The target is a DUF4189 domain-containing protein from Burkholderiaceae.

Target sequence: MKWLAFLGTMIFAQAAFAQCAPGIPSAGNSGCIPPDRSNSPYYQGGQQTAPPPAVWADRWGAVVVDGKTGQAGLVTGRASRQDAIDAATHDCEKFGSAHCKLQLAYHNQCVAIGWGQDRFNTSSAPSLQEAESDAMNGCNRIATGCKIAYSACSFAERVR

Starting minibinder sequence: MKITSNTRVTGKDGVISRYYSEDGLVVYEFDIKGETFTLSVDEDDEEAQELADEFFEAIAELLQ

Computed backbone of the complex, before any changes:
Amino acid sequence: MKWLAFLGTMIFAQAAFAQCAPGIPSAGNSGCIPPDRSNSPYYQGGQQTAPPPAVWADRWGAVVVDGKTGQAGLVTGRASRQDAIDAATHDCEKFGSAHCKLQLAYHNQCVAIGWGQDRFNTSSAPSLQEAESDAMNGCNRIATGCKIAYSACSFAERVR
Amino acid sequence: MKITSNTRVTGKDGVISRYYSEDGLVVYEFDIKGETFTLSVDEDDEEAQELADEFFEAIAELLQ
């Protein structure tokens, strides 16, 4: 009977645990780097694997009309503006028309021709519906008996 | 009989048109981002029409 020394009065204060914001796995005080820092292991602002950008080629259409005969030459999907014009002119001339004249060359748009009594309108617009509406409106301002004689689109084509 | 033509190009940034007037002119109208510009040339002046057509087609390409 005497001398049980209770060694046990030092409570070690625990080091404060550092935690990142909710939803971020923390690694402790010195290792807690918010995900919006470029040196964070959870940084998502600068490192991502994006697919290569798509490559698009313009595709050209043209409208050529002989104002003396009413013959038209019409193309889409051509590789260049000049190629579209040349092809549409050749198409206009294929039955002997001698006065074929460019009305419009276009790309990334749609075209429509409103054709009425001795007059026509060629309209291009970003959509087919707009092009046809514009062509009918333009034709109705100058002619009677207007109808859509032609409409088409020549949008860019993905080439890889 | 001559078949008369009018042309219109509508893009995001504007609208342009080319038409024949009753006064024997070819009229070119440009409405680009709310700014308007009009020019006219005699329909008998082939050189002026060629230049005006080139300008019209350049603007059309930019609108498309």
């Amino acid at each position: 009977m005497k001398w049980l020394a209770f060694l046990g009065t030092m409570i070690f204060a625990q080091a404060a645990f550092a935690q990142c914001a909710p939803g971020i796995p923390s690694a402790g005080n010195s290792g807690c780097i918010p995900p919006d820092r470029s040196n964070s292991p959870y940084y998502q602002g600068g490192q991502q694997t994006a697919p290569p950008p798509a490559v698009w080629a313009d595709r050209w259409g043209a409208v050529v009309v002989d104002g003396k005969t009413g013959q038209a030459g019409l193309v889409t999907g051509r590789a260049s503006r000049q190629d579209a014009i040349d092809a549409a002119t050749h198409d206009c001339e294929k039955f002997g028309s001698a006065h074929c004249k460019l009305q419009l060359a276009y790309h990334n748009q749609c075209v429509a021709i409103g054709w009425g009594q001795d007059r026509f309108n060629t309209s291009s617009a970003p959509s087919l519906q707009e092009a046809e509406s514009d062509a009918m409106n333009g034709c109705n301002r100058i002619a009677t008996g207007c109808k859509i004689a032609y409409s088409a689109c020549s949008f860019a084509e993905r080439v890889r | 009989m001559k078949i008369t033509s009018n042309t219109r190009v509508t893009g995001k940034d504007g609208v342009i048109s080319r038409y024949y007037s009753e006064d024997g002119l070819v009229v070119y109208e440009f409405d680009i981002k709310g700014e308007t510009f009009t020019l006219s040339v005699d329909e008998d002046d082939e050189e002026a029409q060629e230049l005006a057509d080139e300008f019209f087609e350049a603007i059309a390409e930019l609108l498309q």

All structures and binding effects described here are computed, and none has been measured.

The first round mutates the binder with Ser5Asn and Arg18Lys. Ser5, in the first strand, hydrogen-bonds to target Gln103 and lies against Phe120; Arg18, in the second, bonds to the Gln103 backbone. Predicted affinity is lower than for the starting design, which remains the reference, the best design so far. Asn5 keeps the serine's contacts, but Lys18 loses the backbone bond and sits near target Lys101, where like charges may repel.

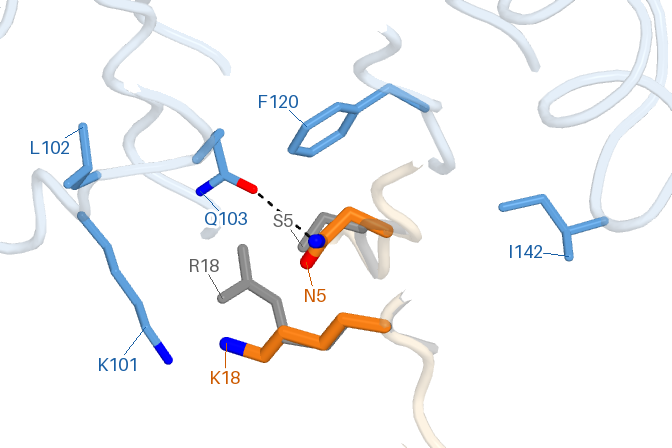
Ser5Asn and Arg18Lys near target Lys101, Gln103 and Phe120, with old side chains gray, new ones orange and target residues blue. Only one of the repeated predictions is pictured each time, with dashes for its possible hydrogen bonds; some don't hold up in repeat predictions, and the text doesn't count them.

Round two pairs Arg18Lys with Thr10Ser. Thr10 bonds through its backbone to target Gln109 and Ser124, contacts Ala125 and hydrogen-bonds to Asp134. This variant scores below the reference. Serine lacks the Asp134 bond, perhaps because threonine's methyl group helps orient the hydroxyl, and Lys18 again lies near target Lys101. Either change could be responsible.

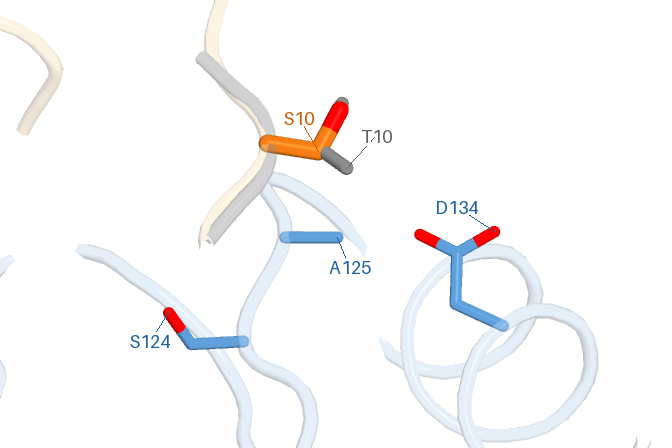
Thr10Ser with target Ser124, Ala125 and Asp134.

Asp53Ser and Glu57Tyr alter the binder's helix, where Asp53 grazes target Lys101 and Glu57 forms a salt bridge with Arg81. Predicted affinity is essentially unchanged, and the reference stands. Ser53 makes no lasting contact, while Tyr57 lies along target Leu102, Gln103 and Leu104 and bonds to their stretch of backbone. These contacts plausibly compensate for the lost salt bridge.

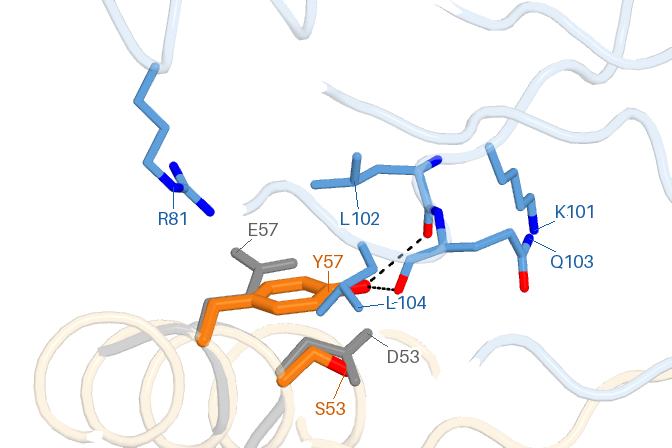
Glu57Tyr and Asp53Ser beside target Arg81 and Lys101 to Leu104.

Next come Ser5Phe, replacing the hydrogen-bond partner of target Gln103, and Gln64His. The binder's terminal Gln64 bonds to the backbone of target Ala105 and His107 and rests against Tyr106, His107 and Gln109. The pair lowers predicted affinity. Phe5 contacts target Gly67, Gln103 and Phe120, and His64 retains the packing, but both lose their hydrogen bonds. These losses, with that of the salt bridge from binder Arg8 to target Asp134, may outweigh the added packing.

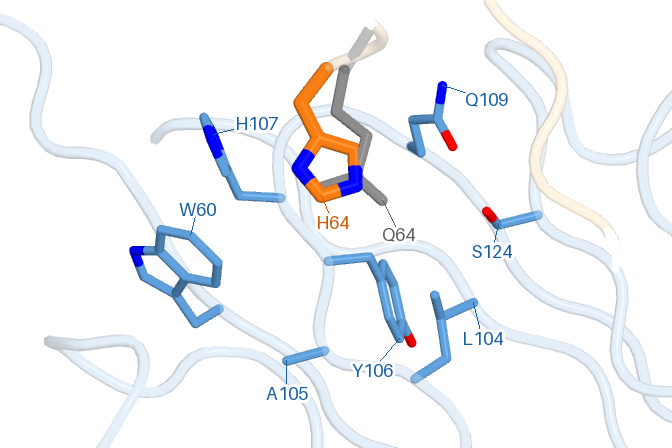
Gln64His among target Ala105, Tyr106, His107 and Gln109.

Round five makes Met1Lys and Lys2Asn at the binder's amino terminus, which only brushes target Gly67, Lys68 and Asp118. Predicted affinity is higher, and this design becomes the reference. Lys1 forms a salt bridge with target Asp118, and Asn2 packs against and hydrogen-bonds to Lys68. Shifting the positive charge by one residue may better match this mixed-charge patch, although neither mutation is isolated.

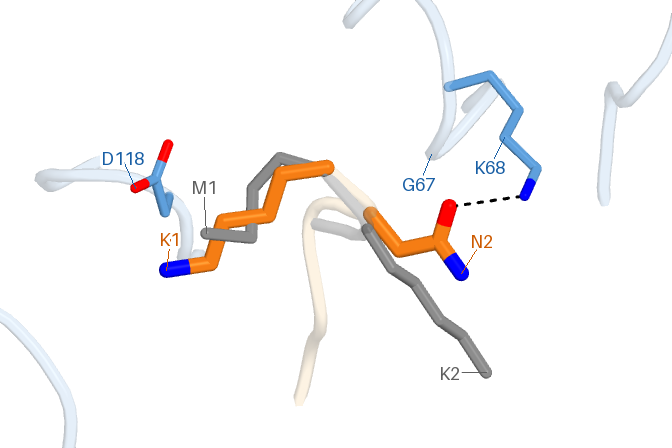
Met1Lys and Lys2Asn facing target Gly67, Lys68 and Asp118.

Glu57Asn and Gln64Ile replace the residues that reach target Arg81 and the backbone of Ala105 and His107. The design scores far below the reference. Asn57, short and neutral, hardly reaches Arg81, while Ile64 has no polar side chain and keeps only packing with His107 and Gln109. Losing both polar anchors probably loosens this end of the binder.

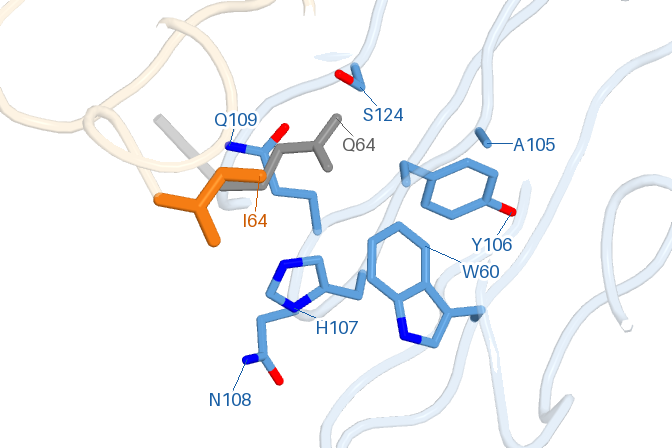
Gln64Ile beside target Ala105 to Gln109.

Round seven combines Gln64Glu, at the same terminal anchor, with Ile3Ala. Ile3 shares a backbone bond with target Gly67 and packs against it, Trp115, Asp118, Arg119 and Phe120. Predicted affinity falls. Ala3 retains only the Gly67 and Phe120 contacts, and Glu64 bonds to target His107 but no longer to Ala105. Reduced nonpolar burial is a likely cost, as is the loss of glutamine's hydrogen-bond donor.

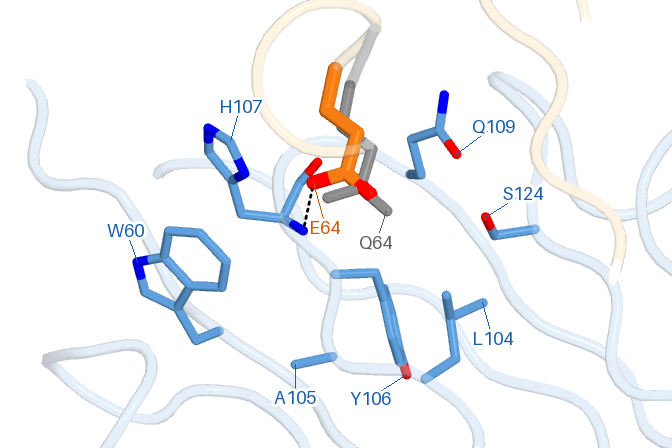
Gln64Glu with target Ala105, Tyr106, His107 and Gln109.

Ser5Gly removes the side chain that meets target Gln103 and Phe120, and Leu63Ile changes a helix residue in marginal contact with Gln109. The result scores above the reference and replaces it, carrying Lys1, Asn2, Gly5 and Ile63 forward. Gly5 scarcely meets the target, Ile63 has no steady contact, and binder Asn2 loses its bond to target Lys68. The contacts do not explain the gain; glycine might let the strand settle more comfortably beside Phe120.

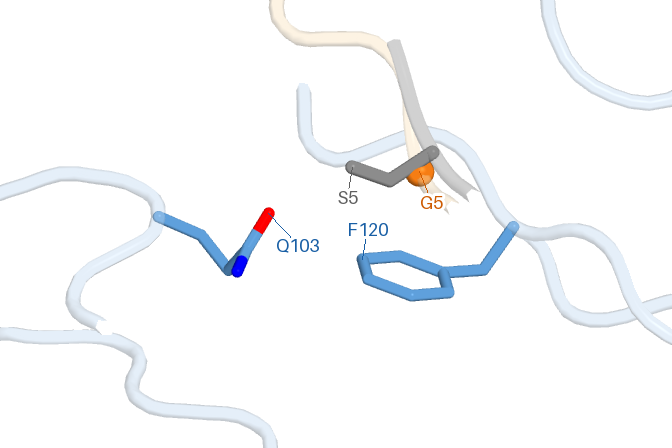
Ser5Gly next to target Gln103 and Phe120.

In round nine, Lys1Met and Gly5Thr change two lightly engaged positions: Lys1 now merely skims target Gly67, Lys68 and Asp118, and Gly5 skims Gln103 and Phe120. Predicted affinity is much lower. Met1 packs against Lys68, and Thr5 contacts Phe120 and bonds to its backbone. The added contacts leave the drop unexplained, though a branched side chain at position 5 may strain the fit.

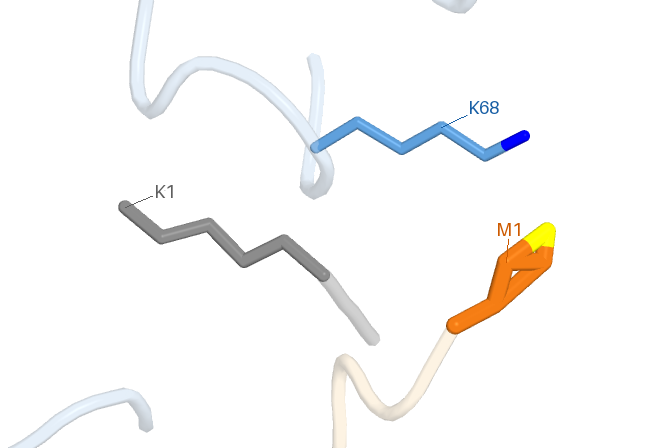
Lys1Met near target Lys68, with the old binder laid onto the new pose.

Ile3Arg and Glu61Pro follow. Ile3 lies against target Gly67, Trp115, Asp118 and Phe120, while helical Glu61 contacts Trp60 and bonds through its backbone to His107. The variant scores below the reference. Both new residues preserve these contacts, and Arg3 adds a bond to the backbone of target Gln117, but binder Glu57 loses its salt bridge. A charge may sit poorly beside the aromatic rings, or proline may distort the helix.

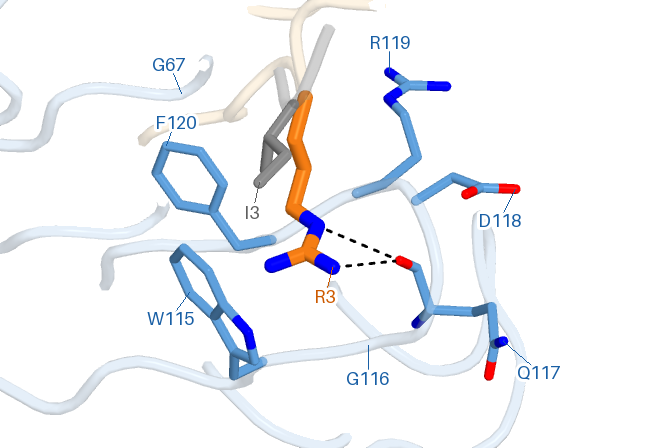
Ile3Arg beside target Gly67 and Trp115 to Phe120.

Round eleven tests Lys1Gln, at the loosely held terminus, with Val9Leu, at a strand position resting on target Leu104. Predicted affinity is lower. Gln1 remains peripheral, and Leu9 additionally reaches target Ser124, but binder Glu61 and Gln64 lose their bonds to target His107 and Ala105, respectively. The longer leucine may displace the binder's carboxyl end.

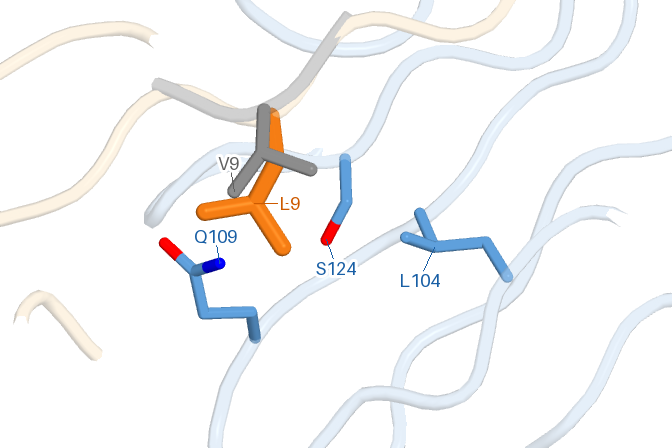
Val9Leu with target Leu104, Gln109 and Ser124.

Gly11Leu enlarges a strand residue that grazes target Gln109, and Arg18Glu reverses the charge of the residue bonded to the Gln103 backbone. Together they score below the reference. Leu11 gains little contact, while Glu18 trades the backbone bond for a salt bridge with target Arg141. Binder Val9, Glu57 and Glu61 lose contact with target Leu104, Arg81 and Trp60, suggesting a shift that the new bridge does not repay.

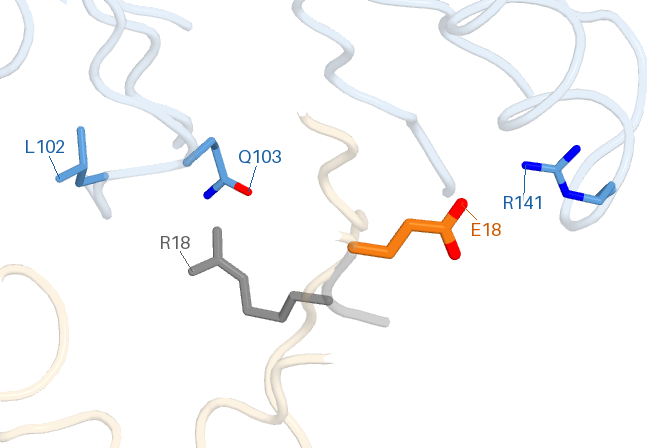
Arg18Glu with target Leu102, Gln103 and Arg141.

Ile3Glu and Val9Lys put charges at the nonpolar positions facing target Trp115 and Phe120, and Leu104, respectively. Predicted affinity drops steeply. Lys9 still contacts Leu104, but Glu3 loses its packing and its backbone bond to target Gly67, and binder Glu61 leaves target Trp60 and His107. A carboxylate probably suits neither the aromatic surface nor the neighboring target Asp118.

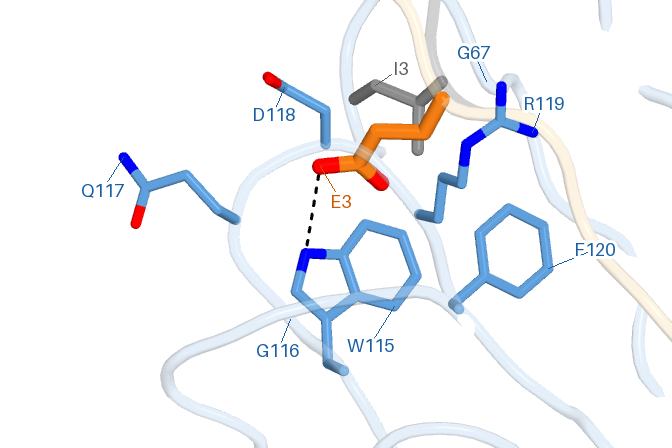
Ile3Glu near target Gly67, Trp115, Asp118 and Phe120.

Round fourteen introduces Lys1Asn at the peripheral terminus and Arg8Lys in the first strand. Arg8 pairs with the backbone of target Thr122 and Ser124 and forms a salt bridge with Asp134, close to positive Arg141. The design scores level with the reference, which is retained. Asn1 stays marginal, and Lys8 keeps both the pairing and the bridge, so either basic residue appears adequate.

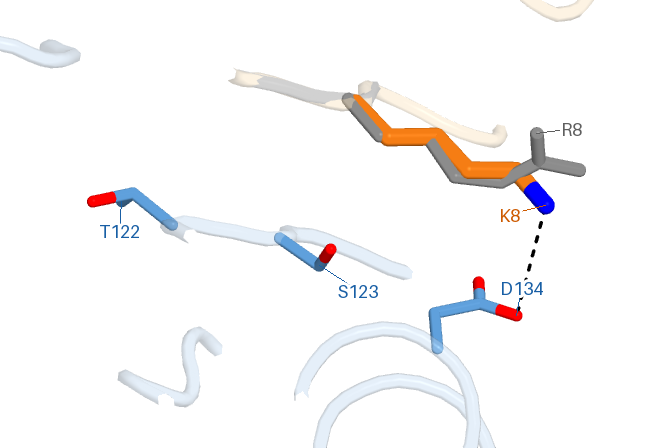
Arg8Lys with target Thr122, Ser123 and Asp134.

Gly5Ala adds a methyl group near target Gln103 and Phe120, while Glu57Asn again replaces the partner of Arg81. Predicted affinity is lower. Ala5 packs against Phe120, but Asn57 only brushes target Arg81 and Leu102. The uncompensated loss of the salt bridge is a plausible cause, and alanine may contribute.

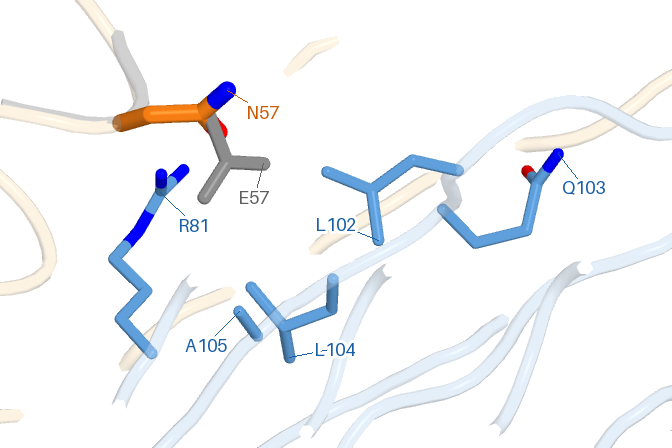
Glu57Asn beside target Arg81 and Leu102 to Ala105.

Round sixteen changes that salt-bridging residue with Glu57Ile and adds Ala60Gly at a helix position without steady target contact. This variant also scores below the reference. Ile57 packs against target Arg81 and Leu102 but cannot supply the polar bonds of glutamate or tyrosine, and binder Val9 leaves target Leu104. Gly60, still out of contact, may weaken the helix.

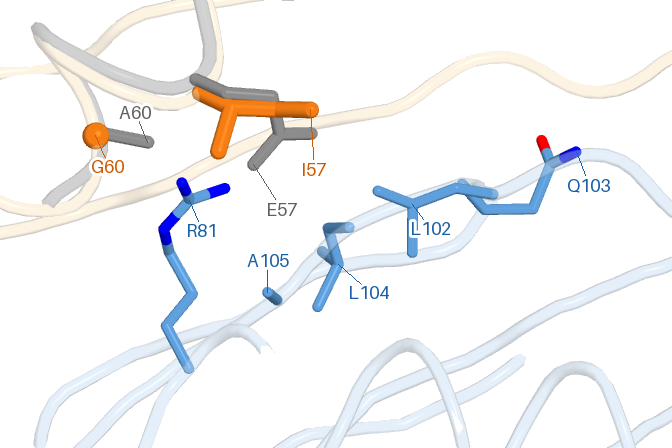
Glu57Ile and Ala60Gly near target Arg81 and Leu102 to Ala105.

Gln49Lys alters a helix residue that skims target Lys101, and Glu57Trp places a large ring at the position facing Arg81. Predicted affinity is far lower. The binder adopts a different pose, with Lys49 out of contact and Trp57 against target Gly138, Arg141 and Ile142. Tryptophan's bulk, or repulsion between Lys49 and target Lys101, may disfavor the original arrangement.

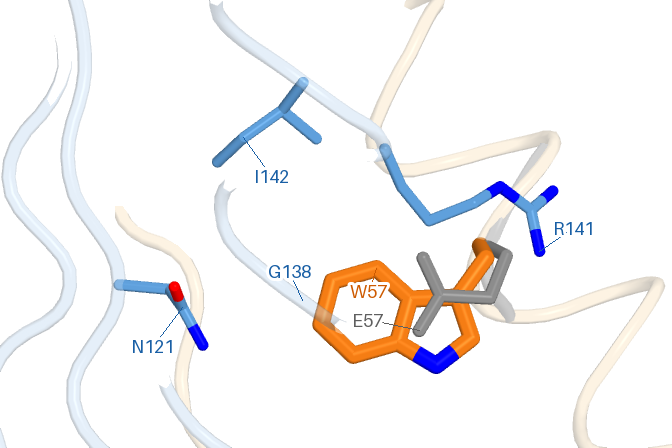
Glu57Trp with target Gly138, Arg141 and Ile142, the old binder laid onto the new pose.

Round eighteen combines Gly5Glu, beside target Gln103 and Phe120, with Glu61Pro, at the contact with Trp60 and His107. The design scores far below the reference. Glu5 packs against Gln103 and Phe120, and Pro61 keeps the earlier contacts, so these offer no explanation. Crowding or charge burial at position 5 and helix strain from proline are both possible.

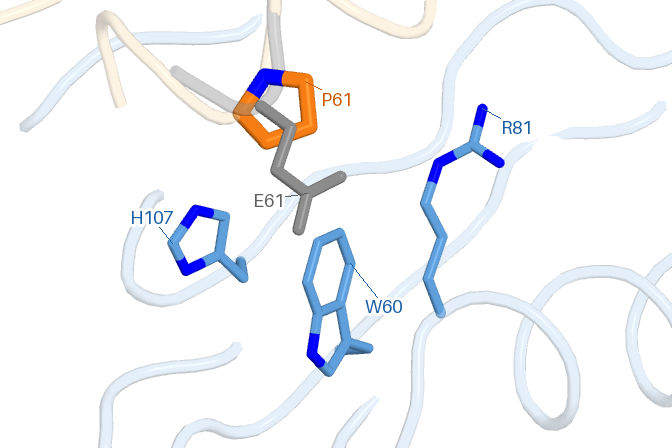
Glu61Pro with target Trp60, Arg81 and His107.

The best design overall is the reference from round eight, carrying Met1Lys, Lys2Asn, Ser5Gly and Leu63Ile. Its predicted affinity is far higher than that of the starting design, and its interface is modelled with confidence.

Final sequence: KNITGNTRVTGKDGVISRYYSEDGLVVYEFDIKGETFTLSVDEDDEEAQELADEFFEAIAELIQ

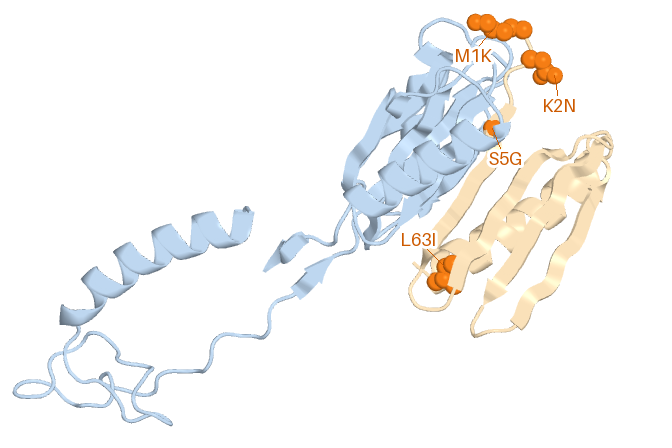
The final complex, with the target pale blue, the binder pale orange and side chains that differ from the start as orange spheres.

The predictions favor a binder whose first strand pairs, through positions 4, 6, 8 and 10, with the target backbone from Asp118 to Ser124. Along it they favor isoleucine at 3 against target Trp115 and Phe120, compact residues at 7 and 9 against Leu104, and a basic residue at 8 with threonine at 10 for Asp134. Glycine at 5 and the Lys1 and Asn2 terminus accompany the gains, although position 1 appears to tolerate asparagine.

Elsewhere, the favored binder residues bond to exposed target backbone: Arg18 at Gln103, and Gln64 at Ala105 and His107. Position 57 suits glutamate for target Arg81, or apparently tyrosine along Leu102 to Leu104, while Glu61 covers Trp60. The predictions weigh against small or charged residues at 3, added bulk at 5, longer side chains at 9, lysine or glutamate at 18, asparagine, isoleucine or tryptophan at 57, and glycine at 60 or proline at 61 in the helix. Because every mutation comes paired with another, these preferences remain inferences about individual positions.